# Side-chain replacements in a minibinder against a universal stress protein

The target is a universal stress protein from Chloroflexota, possibly a single domain of it. The site comprises its C-terminal strand and the neighbouring helices and loops.

Target sequence: MFHKILVAVDGSPTSSRAIDAAVDIAKHYNAKLCLLHAFPHVSDLLGTPEYERLLETRMLIGQSLIEAARTQVGDQADVDVQLLEGPPAQAILRVAEEENFDLIVMGSRGHSTLVGLLLGSVSNTVVQRAHCPVLVVH

Starting minibinder, 84 residues: MKTKEIELEDESGKVILTGILTVRDDGKFSQLRISGFSEDPDAPPEELFYNLEKHKDIPPNMTGEELEKALKKLMREAYEELSQ

A model of the two together, with the target as the first chain:
Amino acid sequence: MFHKILVAVDGSPTSSRAIDAAVDIAKHYNAKLCLLHAFPHVSDLLGTPEYERLLETRMLIGQSLIEAARTQVGDQADVDVQLLEGPPAQAILRVAEEENFDLIVMGSRGHSTLVGLLLGSVSNTVVQRAHCPVLVVH
Amino acid sequence: MKTKEIELEDESGKVILTGILTVRDDGKFSQLRISGFSEDPDAPPEELFYNLEKHKDIPPNMTGEELEKALKKLMREAYEELSQ
């Protein structure tokens, strides 16, 4: 059933648990995983040198985050990675639809410490708008 | 919006999944939220969400009995694929 799984990652504890859940599903179905991280657009109001420095910093952090997520998957599943600049919910929705993913897996919240089964703004937007099922891990 | 709870049971009558159907004020089916995939209280809770506004298997002309049967079919498929 699930053959191509998109996992949204941001380095948070719920994101790490979402990776584990996606790995378990992928092993059962021999599915392909894609780990996606999106970072917000860097404002160009800072002038050119500071803009470029901030963008480079965000890209390096994003690459470190996605490498850690790739390492967490290890050899347990067939996995690709994507690192994008842009609003996270829109990036997740666009990639999922355009590349024909059949399941999105994500944490309920980013770096929030709120208790319970509440959704953060990114996950809430994704569950409301996705073309495919969304598994939310708390 | 209004919600309706649906329970999926096994052959012994034990509830194995709970679904929450959300219906818009205009009567359109909005979302099915499924929970209960693990009985382990220490495991992270997981919820599976279907956006029903574009779901081909849930057409707008379904009756109450037909609708409940179709929703339970989705829940059973989710149980078989996601429960361990």

The binder's fourth strand and the preceding loop pair with target Val134, Val136 and His138 through backbone hydrogen bonds, while its helix rests against target Met1, Phe2, Ile25 and Tyr29. All structures and binding effects described here are computed predictions, not measurements. Each design is made from, and compared with, the best design so far.

## 1. p.Phe49Met

Predicted affinity is much lower with p.Phe49Met. In the binder's pairing strand, Phe49 lies against target Val127 and Val136. Methionine keeps the Val127 contact and the backbone bond to target Val134 but loses Val136, suggesting that the broad ring covers this hydrophobic patch better than a flexible chain.

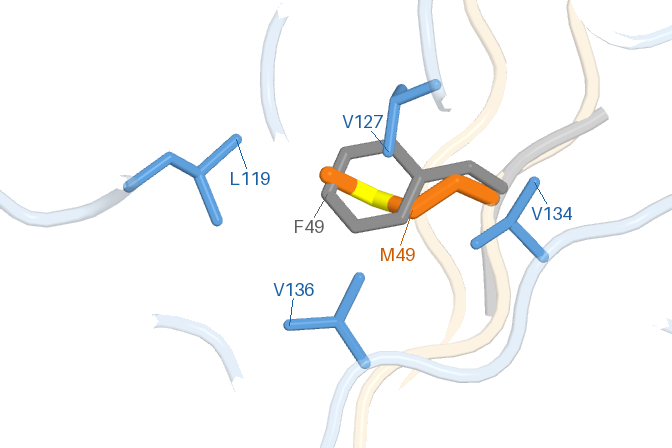
Binder p.Phe49Met, with the old side chain gray, the new one orange, and target Leu119, Val127, Val134 and Val136 blue. Here and below, any dashes link polar atoms that lie close in one sampled model; the text follows the consensus of the predictions, so the two can differ.

## 2. p.Glu47Ile

The replacement p.Glu47Ile is predicted to be deleterious. This strand position keeps its backbone bond to target Val136, but isoleucine cannot reproduce glutamate's hydrogen bond to target His138, which probably accounts for the cost.

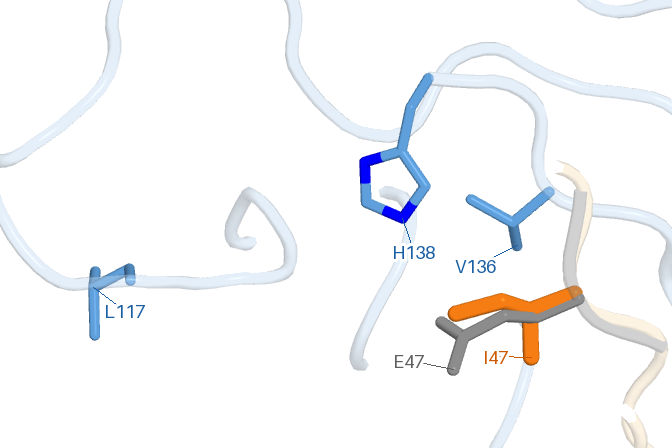
Binder p.Glu47Ile beside target Leu117, Val136 and His138.

## 3. p.Glu47Val/p.Tyr50Lys

The pair p.Glu47Val/p.Tyr50Lys comes out far behind in the prediction. It strips the strand of both the carboxylate that bonds to target His138 and the ring that rests on target Pro133. The variant cannot be placed reliably, and the two effects cannot be separated.

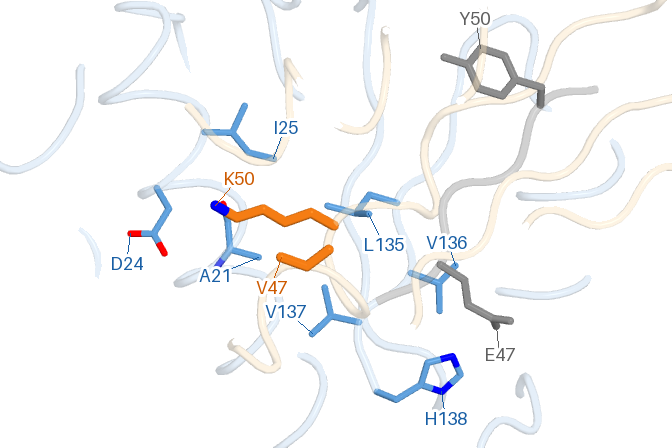
Binder p.Glu47Val/p.Tyr50Lys overlaid on the earlier pose, with target residues including Ile25, Leu135 and His138.

## 4. p.Pro44Tyr

For p.Pro44Tyr, the predicted effect is negative. Pro44, in the loop before the strand, touches target Arg17; tyrosine does too, and also reaches target His138. The contacts do not explain the decline, although the bulky ring may fit poorly.

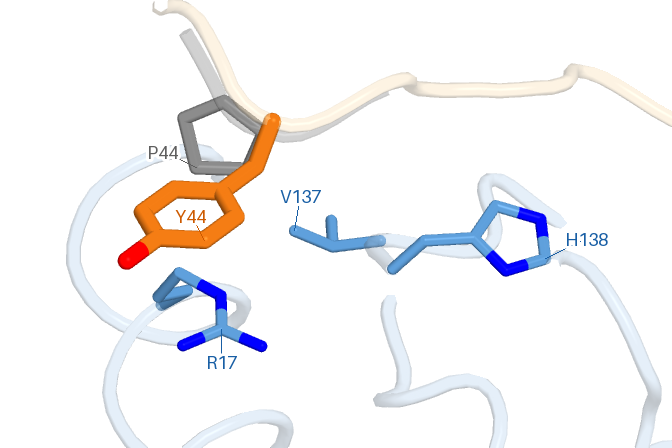
Binder p.Pro44Tyr near target Arg17, Val137 and His138.

## 5. p.Pro45Tyr

The loop replacement p.Pro45Tyr is predicted to be neutral and is not kept. Both residues contact target Leu117 and His138 and form a backbone bond to the latter, so the larger side chain finds no new partner.

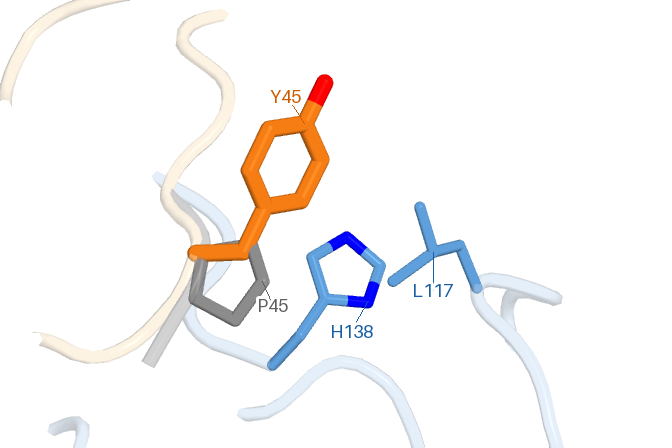
Binder p.Pro45Tyr with target Leu117 and His138.

## 6. p.Leu48Phe

In the strand, p.Leu48Phe is predicted to be severely damaging. Leucine nestles against target Pro133 and Leu135, whereas the variant yields no dependable model of the complex. Both side chains are hydrophobic, so the ring's size or shape is the likely problem.

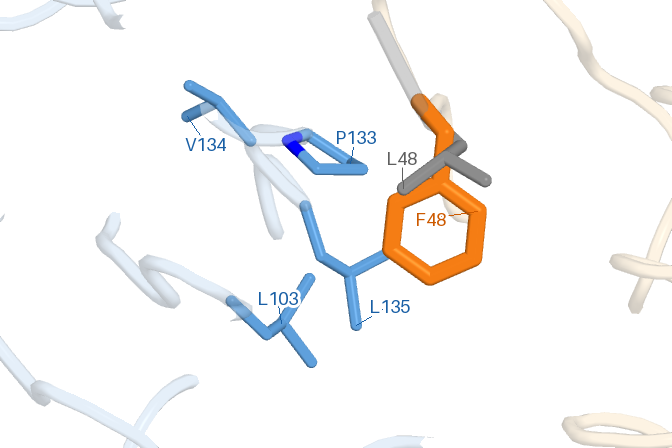
Binder p.Leu48Phe overlaid on the earlier pose, with target Leu103, Pro133, Val134 and Leu135.

## 7. p.Pro45Lys

Predicted affinity is higher with p.Pro45Lys, which is carried forward. Lysine preserves the loop's packing and backbone bond with target His138 but leaves target Leu117 in this model. No new contact appears to explain the gain.

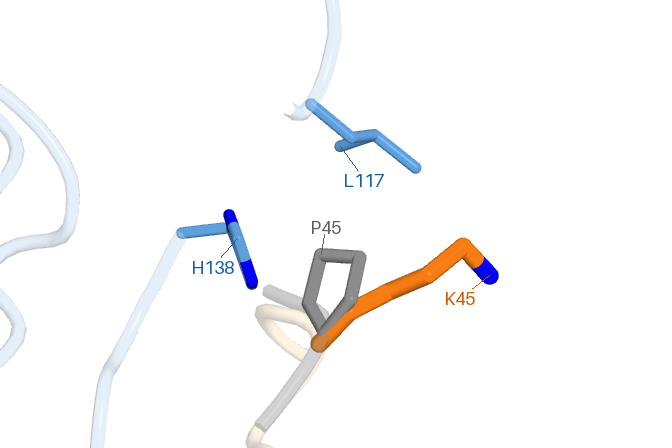
Binder p.Pro45Lys beside target Leu117 and His138.

## 8. p.Lys45Thr

With p.Lys45Thr, the design comes out level in the prediction, and Lys45 stays. Threonine restores contact with target Leu117 and maintains the His138 interactions. This suggests that lysine's advantage over proline depends neither on positive charge nor on leaving Leu117.

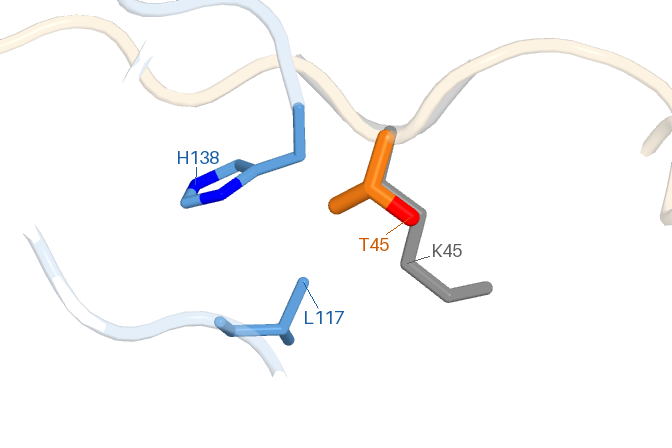
Binder p.Lys45Thr with target Leu117 and His138.

## 9. p.Tyr50Glu

The predicted effect of p.Tyr50Glu is strongly negative. The strand's tyrosine lies on target Pro133, a typically favourable meeting of rings, while the glutamate variant has no trustworthy bound arrangement. A charged carboxylate is probably a poor substitute on this nonpolar surface.

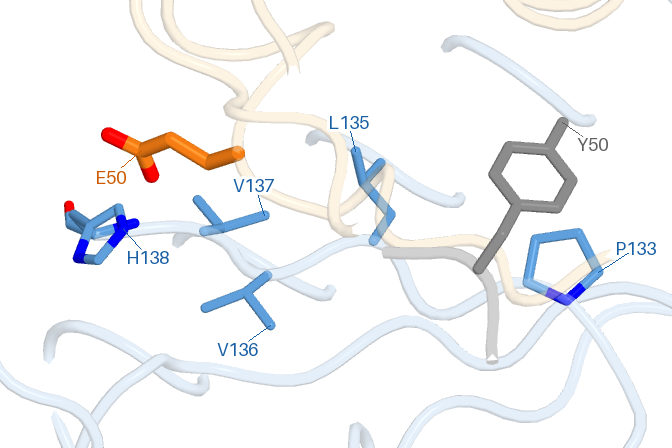
Binder p.Tyr50Glu overlaid on the earlier pose, with target Pro133 and Leu135 through His138.

## 10. p.Pro59Lys

The replacement p.Pro59Lys is predicted to be beneficial and joins the best design so far. Neither residue at this loop position makes lasting contact with the target. The gain may be indirect, through loop conformation or overall charge.

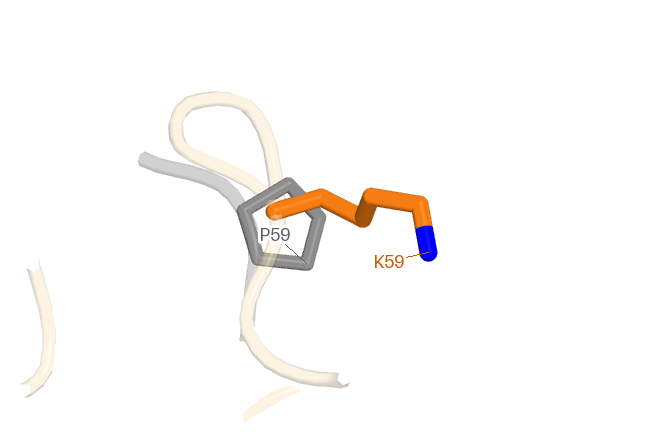
Binder p.Pro59Lys, with no target residue near enough to draw.

## 11. p.Tyr50Phe

Predicted affinity is about the same with p.Tyr50Phe, so tyrosine remains. Phenylalanine still covers target Pro133 and also touches target Met1. Alongside the glutamate result, this implies that the ring matters here and the hydroxyl is dispensable.

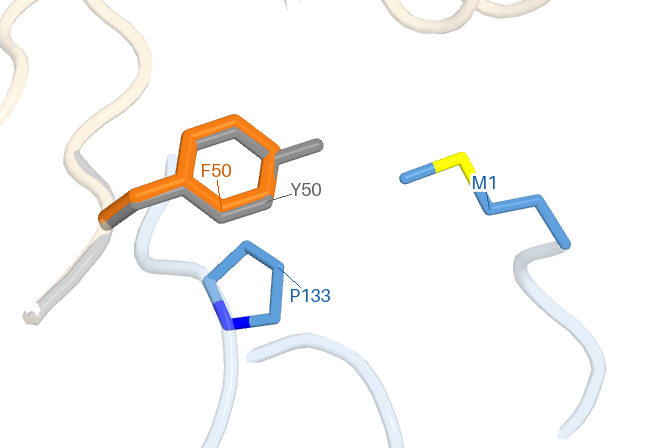
Binder p.Tyr50Phe near target Met1 and Pro133.

## 12. p.Glu46Leu/p.Glu81Ser

Together, p.Glu46Leu/p.Glu81Ser are predicted to be advantageous, and both are retained. In the strand, leucine takes over glutamate's contact with target Val137, plausibly a better match for that nonpolar residue. In the helix, serine still touches target Phe2 and Tyr29 but gives up Met1 and the hydrogen bonding to Tyr29; binder Leu82 also loses Phe2. Neither replacement is tested alone, so the credit cannot be assigned.

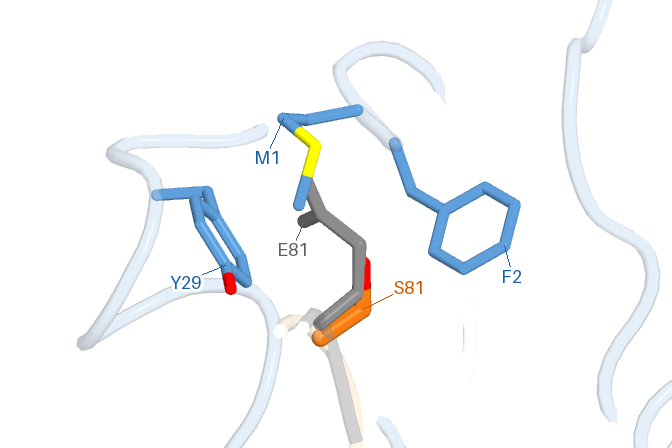
Binder p.Glu81Ser with target Met1, Phe2 and Tyr29.

## 13. p.Leu82Glu

The design with p.Leu82Glu comes out behind in the prediction. From the helix, leucine spans target Ile25 and Leu135, while glutamate reaches only Ile25. Reduced packing and a charge on a hydrophobic patch are both likely costs.

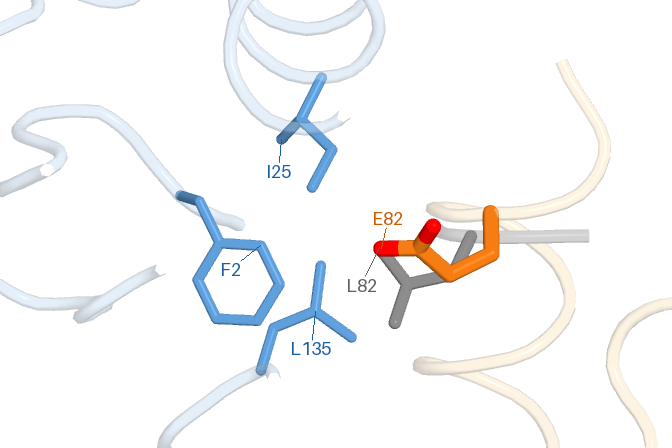
Binder p.Leu82Glu beside target Phe2, Ile25 and Leu135.

## 14. p.Glu47Pro

With p.Glu47Pro, predicted affinity is far lower. Proline keeps a backbone bond to target Val136 and touches Val136 and His138, but the side-chain hydrogen bond to His138 disappears. Binder Lys45 also loses its packing and backbone bond there, suggesting that proline, which lacks an amide hydrogen, disturbs the strand pairing. New contacts from the binder helix to target Met1, Phe2 and Tyr29 do not compensate.

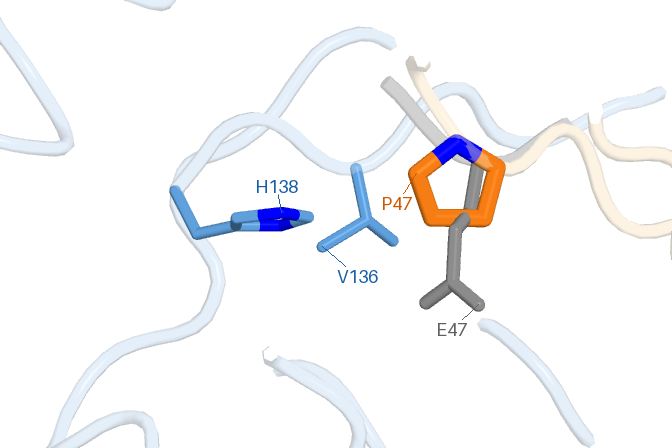
Binder p.Glu47Pro with target Val136 and His138.

## 15. p.Phe49Leu/p.Leu82Ala

The combination p.Phe49Leu/p.Leu82Ala is predicted to be highly deleterious. In the strand, Leu49 retains phenylalanine's contacts with target Val127, Val134 and Val136, whereas Ala82 in the helix falls short of target Ile25 and Leu135. Both replacements shrink a hydrophobic side chain, and either or both could be responsible.

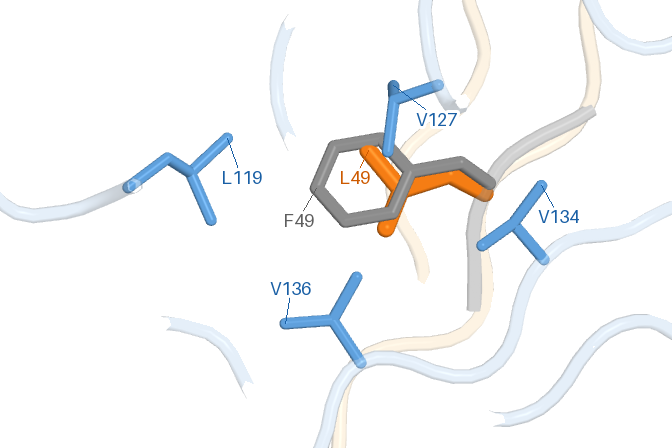
Binder p.Phe49Leu among target Leu119, Val127, Val134 and Val136.

## 16. p.Glu80Asn

The helix replacement p.Glu80Asn is predicted to be neutral and is not adopted. Glutamate only grazes target Tyr29, and asparagine brushes target His28 and Tyr29, consistent with a peripheral position.

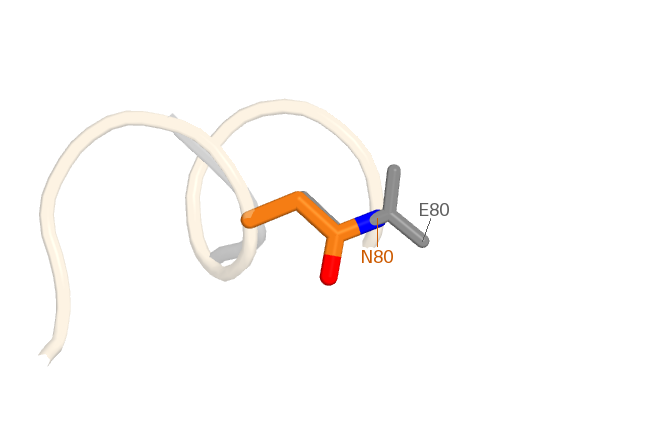
Binder p.Glu80Asn, with no target residue close enough to show.

## 17. p.Pro44Val

For p.Pro44Val, the predicted effect is negligible, and proline stays. Both residues lean on target Arg17. Given the tyrosine result, compact size may matter more in this loop than proline's rigidity.

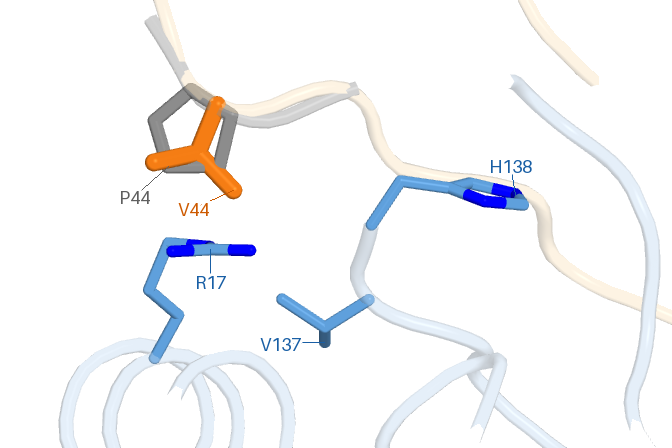
Binder p.Pro44Val near target Arg17, Val137 and His138.

## 18. p.Leu46Ile/p.Lys54Glu

The pair p.Leu46Ile/p.Lys54Glu is predicted to be tolerated, without gain, and is not kept. Isoleucine adds target Leu135 to the strand's Val137 contact, and binder Phe49 gains target Leu119. In the following loop, glutamate trades lysine's hydrogen bond to the target Arg129 backbone for one to target His131, which both residues touch. The replacements may each be neutral or may offset one another.

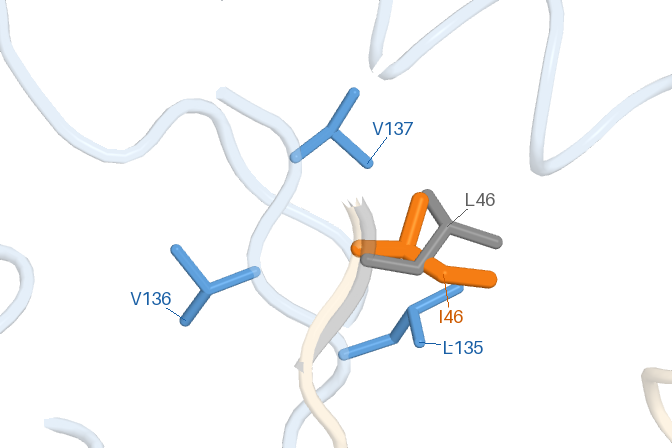
Binder p.Leu46Ile beside target Leu135, Val136 and Val137.

## The final design and what the target favours

The best design overall is design 12, carrying p.Pro45Lys/p.Glu46Leu/p.Pro59Lys/p.Glu81Ser. It comes out far ahead of the start in the prediction, with a confidently modelled interface in which Lys45 does touch target Leu117.

Final sequence: MKTKEIELEDESGKVILTGILTVRDDGKFSQLRISGFSEDPDAPKLELFYNLEKHKDIKPNMTGEELEKALKKLMREAYESLSQ

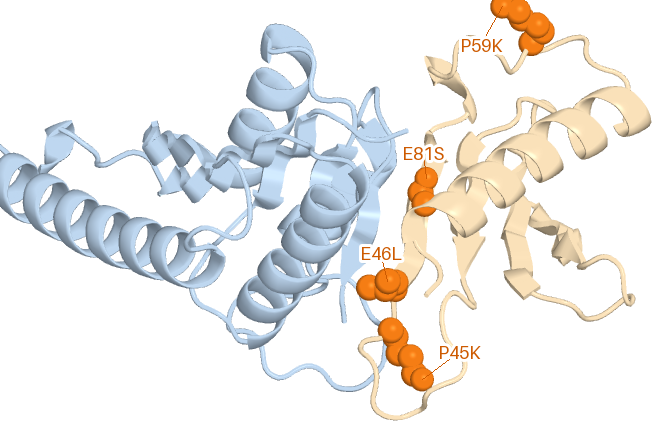
The final complex, with the target pale blue, the binder pale orange and side chains that differ from the start as orange spheres.

The predictions favour a binder that pairs its backbone with target Val134, Val136 and His138 and covers the adjacent hydrophobic surfaces. Binder Leu48 suits target Pro133 and Leu135, binder Phe49 suits target Val127 and Val136, and either tyrosine or phenylalanine at position 50 suits target Pro133. Leucine is favoured at position 82, against target Ile25 and Leu135. Leucine or isoleucine appears suitable at position 46, over target Val137, though each is seen only alongside another replacement.

Among polar contacts, the predictions favour binder Glu47 bonded to target His138. Binder Asn51 bonds to the backbone of target Gln128 and Ala130 but is never varied. In the binder's loops, lysine is preferred to proline at positions 45 and 59, with threonine serving about as well at 45, and a compact residue suits position 44.

The predictions argue against proline or isoleucine at binder position 47, a bulky ring at 44 or 48, methionine at 49, and glutamate at the hydrophobic contacts made by positions 50 and 82.